Designing a minibinder against NreC

A glycine lies partway along a helix of the bacterial oxygen regulatory protein NreC, and with no side chain it leaves a low spot among larger neighbours. This surface is the site for a 63-residue minibinder. Every structure and every effect on binding described here is predicted by computation, and none has been measured.

Target sequence: MTRARIVIADDHQILAEGIRSLLEPEFEVVAVVSDGRQLVAAAKEHLPDAIVADISMPSLNGIEAAALVRSAGVSAKIVFLTMHKDVAYARRAMESGAAGFVLKHSVSSELVTAIREALQGKTYITPLIAGELLDSYRGGDARSGDSTTRLTVRQREVLQLIAEGLSAKEVAAALKISVRTAEAHKARILESLGLQSTAELVQFAIRSGLISIE

Starting binder: MSPEKRRLYEEMLRLVREYVSPENYQIVYDIVRAMAANGRPSLRGLRRLLRALRREARRAAAQ

Structure prediction before any mutation:
Amino acid sequence: MTRARIVIADDHQILAEGIRSLLEPEFEVVAVVSDGRQLVAAAKEHLPDAIVADISMPSLNGIEAAALVRSAGVSAKIVFLTMHKDVAYARRAMESGAAGFVLKHSVSSELVTAIREALQGKTYITPLIAGELLDSYRGGDARSGDSTTRLTVRQREVLQLIAEGLSAKEVAAALKISVRTAEAHKARILESLGLQSTAELVQFAIRSGLISIE
Amino acid sequence: MSPEKRRLYEEMLRLVREYVSPENYQIVYDIVRAMAANGRPSLRGLRRLLRALRREARRAAAQ
Repeated sequence: MTRARIVIADDHQILAEGIRSLLEPEFEVVAVVSDGRQLVAAAKEHLPDAIVADISMPSLNGIEAAALVRSAGVSAKIVFLTMHKDVAYARRAMESGAAGFVLKHSVSSELVTAIREALQGKTYITPLIAGELLDSYRGGDARSGDSTTRLTVRQREVLQLIAEGLSAKEVAAALKISVRTAEAHKARILESLGLQSTAELVQFAIRSGLISIE
Repeated sequence: MSPEKRRLYEEMLRLVREYVSPENYQIVYDIVRAMAANGRPSLRGLRRLLRALRREARRAAAQ
């Protein structure tokens, strides 16, 4: 039986190579990419069995990249990695249909197991977070008002790039659209969110979990 | 574990200590330790990671 085929997405090059080396005895790593857009392209090109993705990647975060991968018809199981023990991130990842959620600090001991279980149709959550996630469901708390659900996937892509400091010209280049179209997207995002400035867009992106601060 | 693999692991741990950012240091260190304890990583995989670490060291020296 051939080894399951994996794509790794993480913008920290040394960590990504370490993860590749950790997985290679059991899995075939067919690509290592450094941002969410590259992940979507690699997933479409390679049709992997599983994807291991940093949730906080530049340009297009892992949760949004996973949504695009699924909308493109790729059925890969998705295991997210994160630096943060944040129940809100875990909840969003699981609600997005992820097959796993693993703390980066637990990768050496948990990641191979998480991938095996994901490939079997199970869901793996780092035990440190699992109890807190379950408690959050029992508490009934749900965040609203700071959600990007009012935006299309394209609008969320544009918002993330703006929040990362790209100009309209740079956004246009990254998305292969005209500068006029990128400016129109920004205007529509501002209108949809009731915001007036780039500074407010950045603050919104942080509050909604589209980008993270350390 | 073969002497060749042991030498590669020792070199990797030294480079991790010296050149991997504080943010990722413990994660990468633990990965290298887990690979060494497991005893199964291929020499090709180990050499690939070592080359990436050496590349990072050269970038740091140039700055």

The glycine is target G18, and binder I31 and L49 meet over it. From the binder's second helix, I27 lies against target L15, M83, K104 and H105, V28 against I14 and L15, and M35 against S21 and L22. From its third helix, L53 and E56 reach target I14. Each variant is compared with the parent, meaning the best design so far, and all substitutions are in the binder.

1. I to V at position 31, with L to F at position 49, is predicted to be damaging. The shorter valine keeps target G18 but no longer reaches V107, while the phenylalanine retains target E17 and G18 and adds I14. Lost reach or awkward aromatic bulk could be responsible.

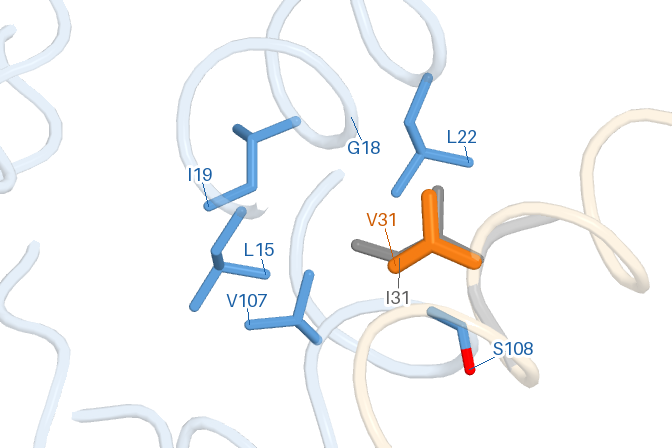
I to V at position 31 near target G18 and V107, with the old side chain gray, the new one orange and target residues blue. Throughout, dashed lines are the polar contacts of just the one model drawn; the discussion ignores those that don't recur across predictions.

2. With N to H at position 24 and I to F at position 27, predicted affinity falls sharply. In the parent, N24 only grazes target H12 and L15, whereas I27 is nestled among L15, M83, K104 and H105. The variant has no reliable modelled placement, so crowding by the new rings is only a possibility.

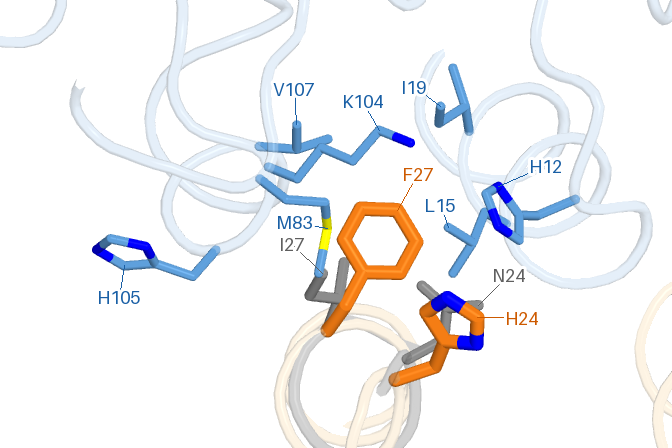
N to H at position 24 and I to F at position 27, with target H12, L15, M83, K104 and H105.

3. N to R at position 38 is expected to hurt. The asparagine has no lasting contact with the target, and the longer, positively charged arginine merely brushes target S108 and S109. These faint contacts do not explain the decline.

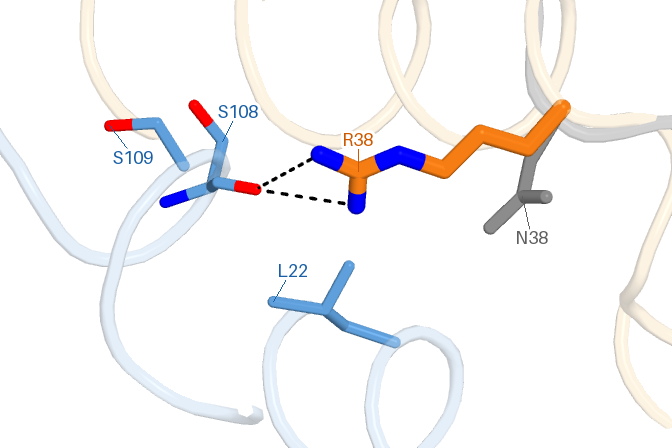
N to R at position 38, beside target L22, S108 and S109.

4. The variant with V to M at position 20 and E to V at position 56 underperforms badly in silico. Both original residues adjoin target I14, V20 lightly from a loop and E56 more fully. Valine is shorter than glutamate and less suited to a helix, but the variant's position on the target is uncertain and methionine may share the blame.

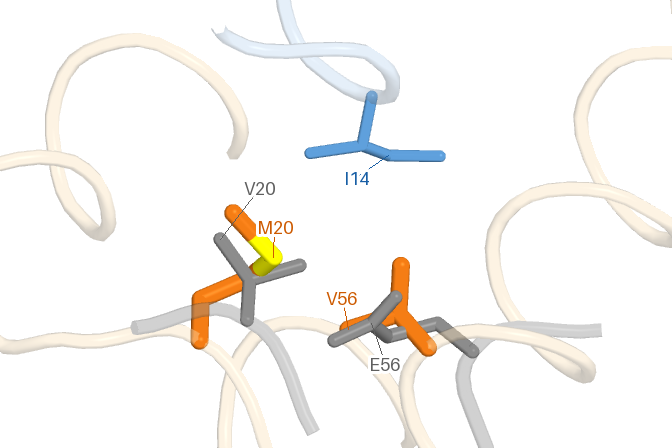
V to M at position 20 and E to V at position 56, around target I14.

5. I to V at position 31, now with R to M at position 40, is predicted to be severely damaging. The parent's I31 spans target G18 and V107, and its R40 skims P25. No dependable complex emerges. Shortening residue 31 may again cost packing, though removing the loop's charge could also matter.

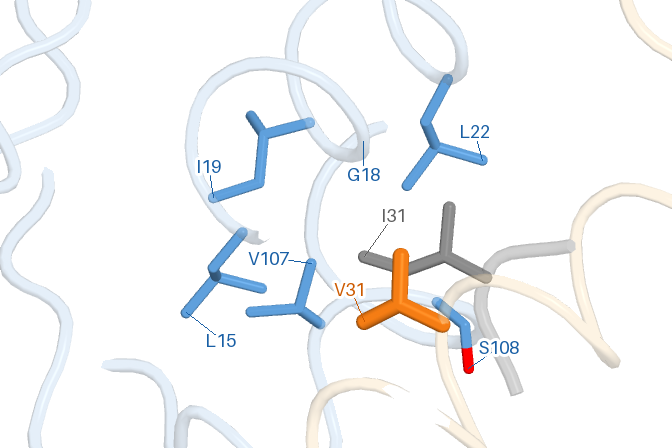
I to V at position 31, with target G18, L22, V107 and S108.

6. A to S at position 34 is predicted to be tolerated, with essentially no change. Alanine lightly touches target S108, and serine grazes both S108 and L22. There seems to be room for a hydroxyl but no reward for it, and the substitution is not kept.

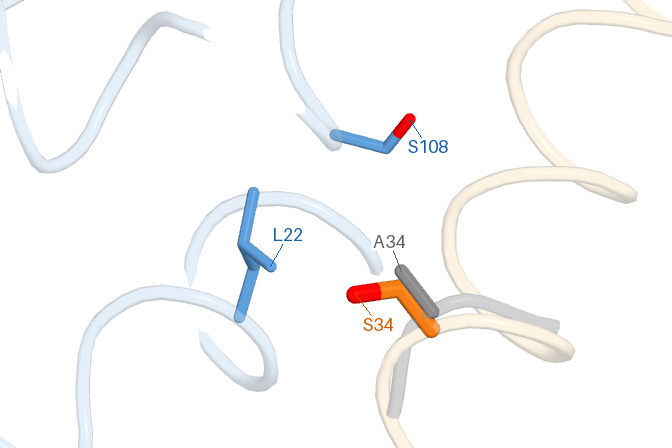
A to S at position 34, next to target L22 and S108.

7. When L to F at position 49 accompanies L to P at position 53, predicted affinity falls steeply. The parent's L49 covers target E17 and G18, and its L53 rests against I14. The variant cannot be placed with confidence. Proline lacks the backbone hydrogen a helix needs and may distort the third helix, although its effect is not isolated.

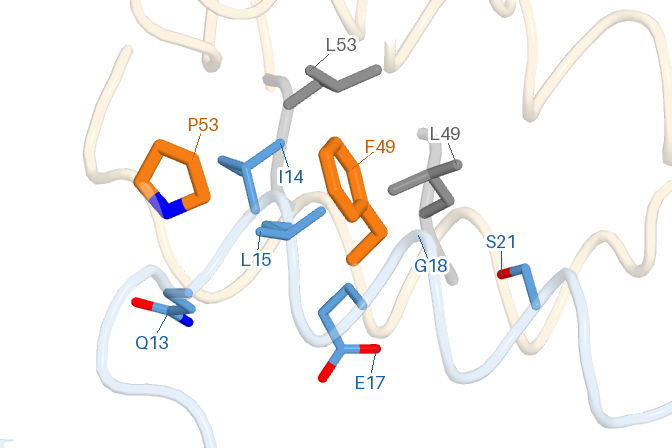
L to F at position 49 and L to P at position 53, overlaid on the parent's pose near target I14, E17 and G18.

8. E to K at position 23, with I to Q at position 31, is expected to hurt greatly. Binder E23 has only glancing contact with target H12 and M83, while I31 offers a nonpolar surface to G18 and V107. Burying a polar amide there could be costly, as could the charge reversal, but no trustworthy pose is available to show either.

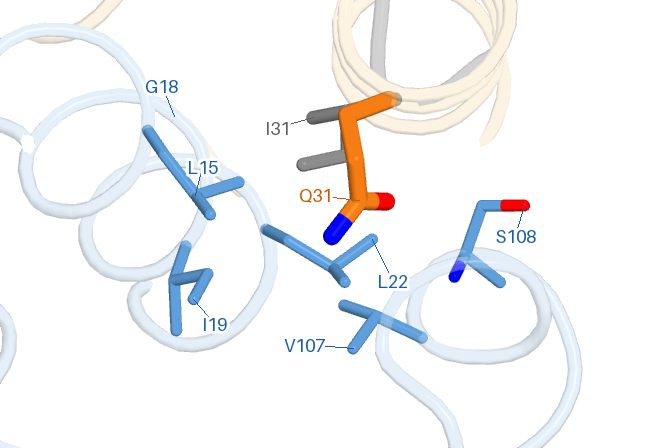
I to Q at position 31, overlaid on the parent's pose near target G18 and V107.

9. L to Y at position 53 is predicted to be highly damaging. Leucine makes a nonpolar contact with target I14, and replacing it is enough to leave the binding mode unresolved. The space probably cannot accommodate a broad ring tipped with a hydroxyl.

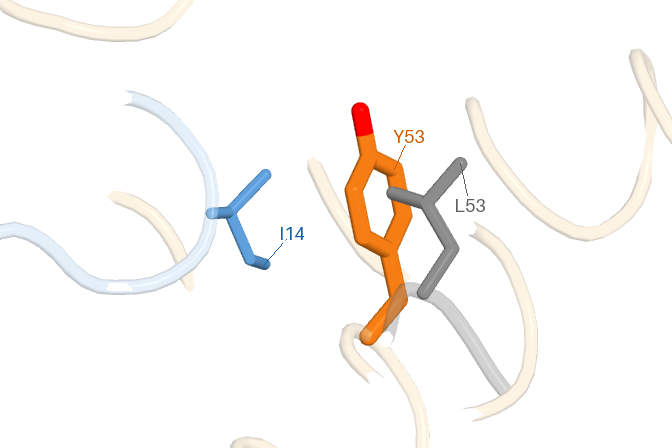
L to Y at position 53, facing target I14.

10. L to I at position 49 underperforms by a wide margin in silico. Leucine lies across target E17 and G18, whereas the isoleucine variant finds no convincing placement. The two side chains are isomers, so shape is the likely cause: branching next to the backbone may spoil the fit over the glycine.

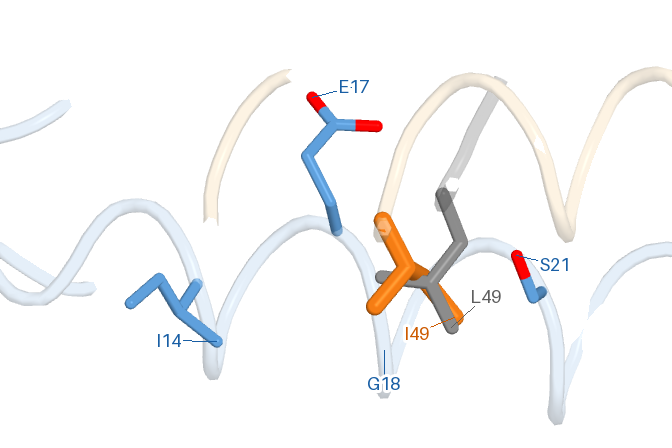
L to I at position 49, with target I14, E17, G18 and S21.

11. Predicted affinity drops heavily with I to T at position 31 and L to S at position 49. Both hydrophobic side chains over target G18 become smaller and polar, which plausibly strips the cover from the centre of the site. The modelled complex is too uncertain to reveal new contacts.

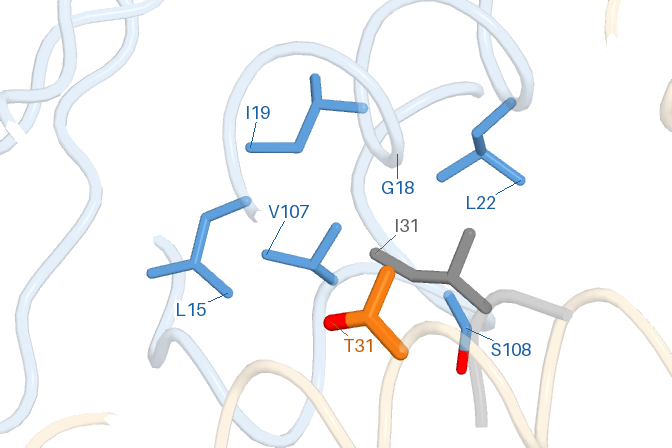
I to T at position 31, among target L15, G18, L22 and V107.

12. V to L at position 28 is predicted to be strongly advantageous. Valine contacts target I14 and L15, while leucine engages only I14, and elsewhere binder L49 gains contact with target S21. The longer, more helix-friendly side chain may let the binder settle better against the target helix. This variant becomes the parent.

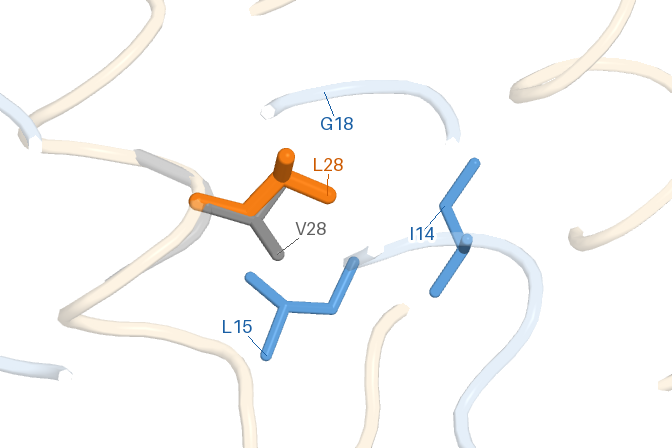
V to L at position 28, beside target I14, L15 and G18.

13. N to T at position 24, with R to T at position 40, is expected to hurt severely. The threonines preserve the new parent's contacts with target H12 and P25, respectively. However, the salt bridge that binder R40 makes to target E26 disappears, along with its unfavourable closeness to target R116. Losing the bridge may outweigh that relief, though position 24 could contribute.

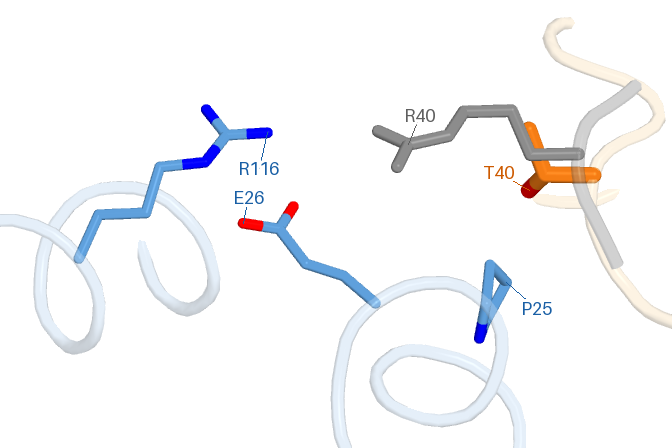
R to T at position 40, near target P25, E26 and R116.

14. Combining M to V at position 35 with L to I at position 49 makes predicted affinity fall a long way. Valine still meets target S21 and L22, but isoleucine loses S21 while keeping E17 and G18. Farther off, binder N24 parts from target H12 and binder I27 from target L15, suggesting that the whole binder shifts.

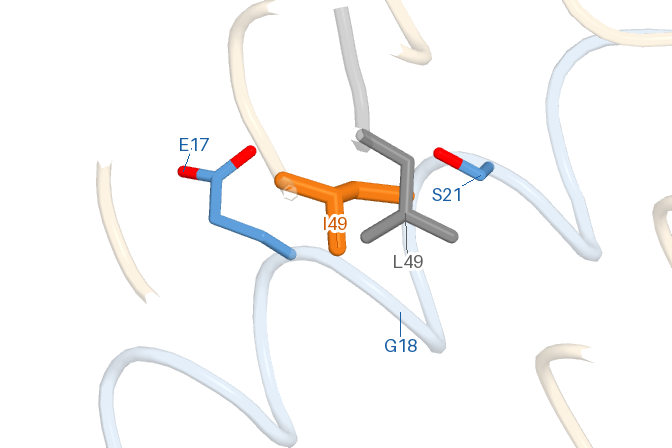
L to I at position 49, against target E17, G18 and S21.

15. N to R at position 38, with S to T at position 42, greatly underperforms the parent in silico. Arginine gains a hydrogen bond to the backbone of target S108, but threonine forfeits serine's hydrogen bond to target E24. Binder P41 also leaves target P25, and binder E56 leaves target I14. The new bond apparently cannot offset these losses.

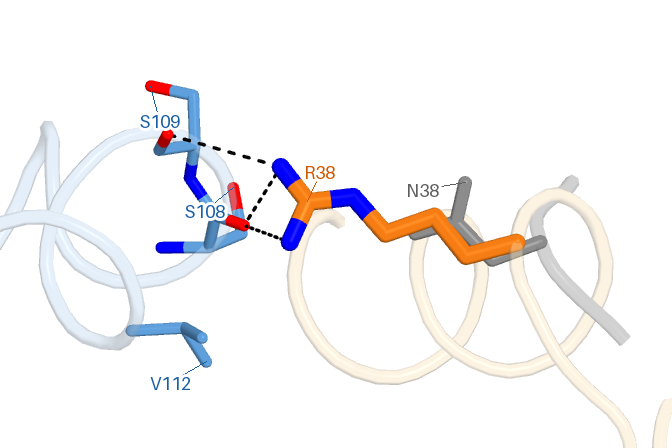
N to R at position 38, with target S108, S109 and V112.

16. L to I at position 13, with E to Y at position 56, is expected to help. Residue 13, in the first helix, has no sustained target contact before or after. Residue 56 stays against target I14, where an aromatic ring may be a better partner than a charged glutamate, although neither substitution is tested alone. Both pass into the new parent.

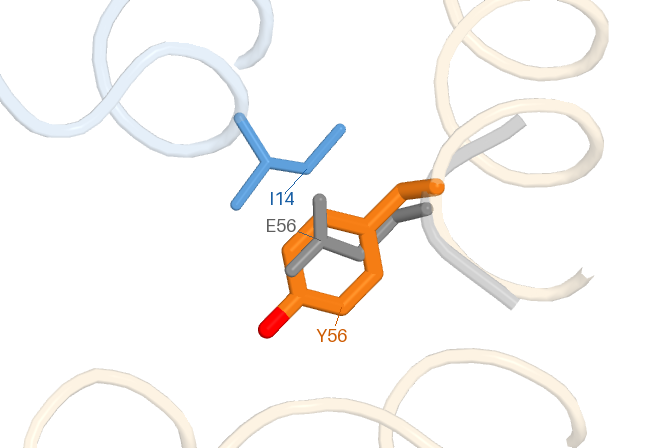
E to Y at position 56, alongside target I14.

17. I to F at position 27, with L to I at position 49, is predicted to be very damaging. The parent's I27 fits against target L15, K104 and H105, and its L49 against E17, G18 and S21. The variant has no well-defined bound position. Isoleucine at 49 suffices for a large loss in variant 10, so the phenylalanine's share is unknown.

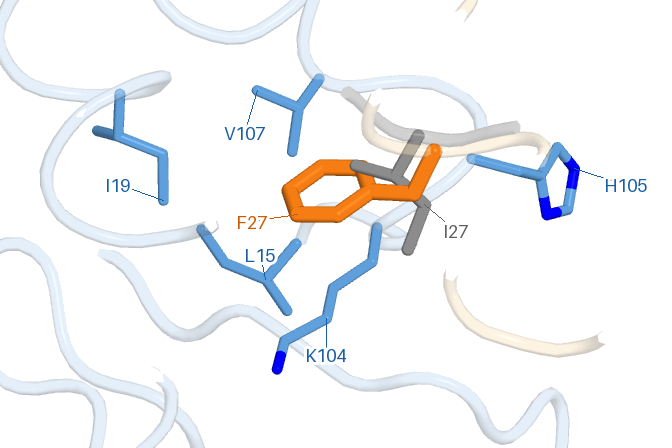
I to F at position 27, among target L15, K104, H105 and V107.

The best design overall is variant 16, which carries L to I at position 13, V to L at position 28 and E to Y at position 56. It far outperforms the starting binder in silico, and its interface is modelled with confidence.

Final binder: MSPEKRRLYEEMIRLVREYVSPENYQILYDIVRAMAANGRPSLRGLRRLLRALRRYARRAAAQ

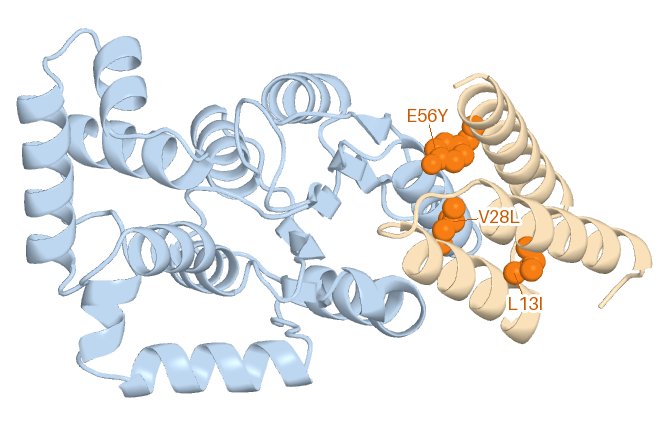
The whole final complex, with the target pale blue, the binder pale orange and side chains that differ from the start as orange spheres.

The predictions favour a binder that covers target G18 with closely fitted aliphatic side chains: leucine at position 49, where even isoleucine fares poorly, and isoleucine at 31, which also reaches target V107. Around target I14 they favour leucine over valine at 28, leucine over tyrosine at 53, and probably tyrosine at 56. Binder I27 and M35 flank this core, though they, like I31, are varied only alongside other positions.

At the edge, the predictions favour keeping the binder's polar loop, with R40 paired to target E26 and S42 hydrogen-bonded to target E24. They weigh against shorter, polar or aromatic residues over the glycine, proline in the third helix, and arginine at 38. On this target, the shape of a side chain appears to matter more than whether it adds another contact.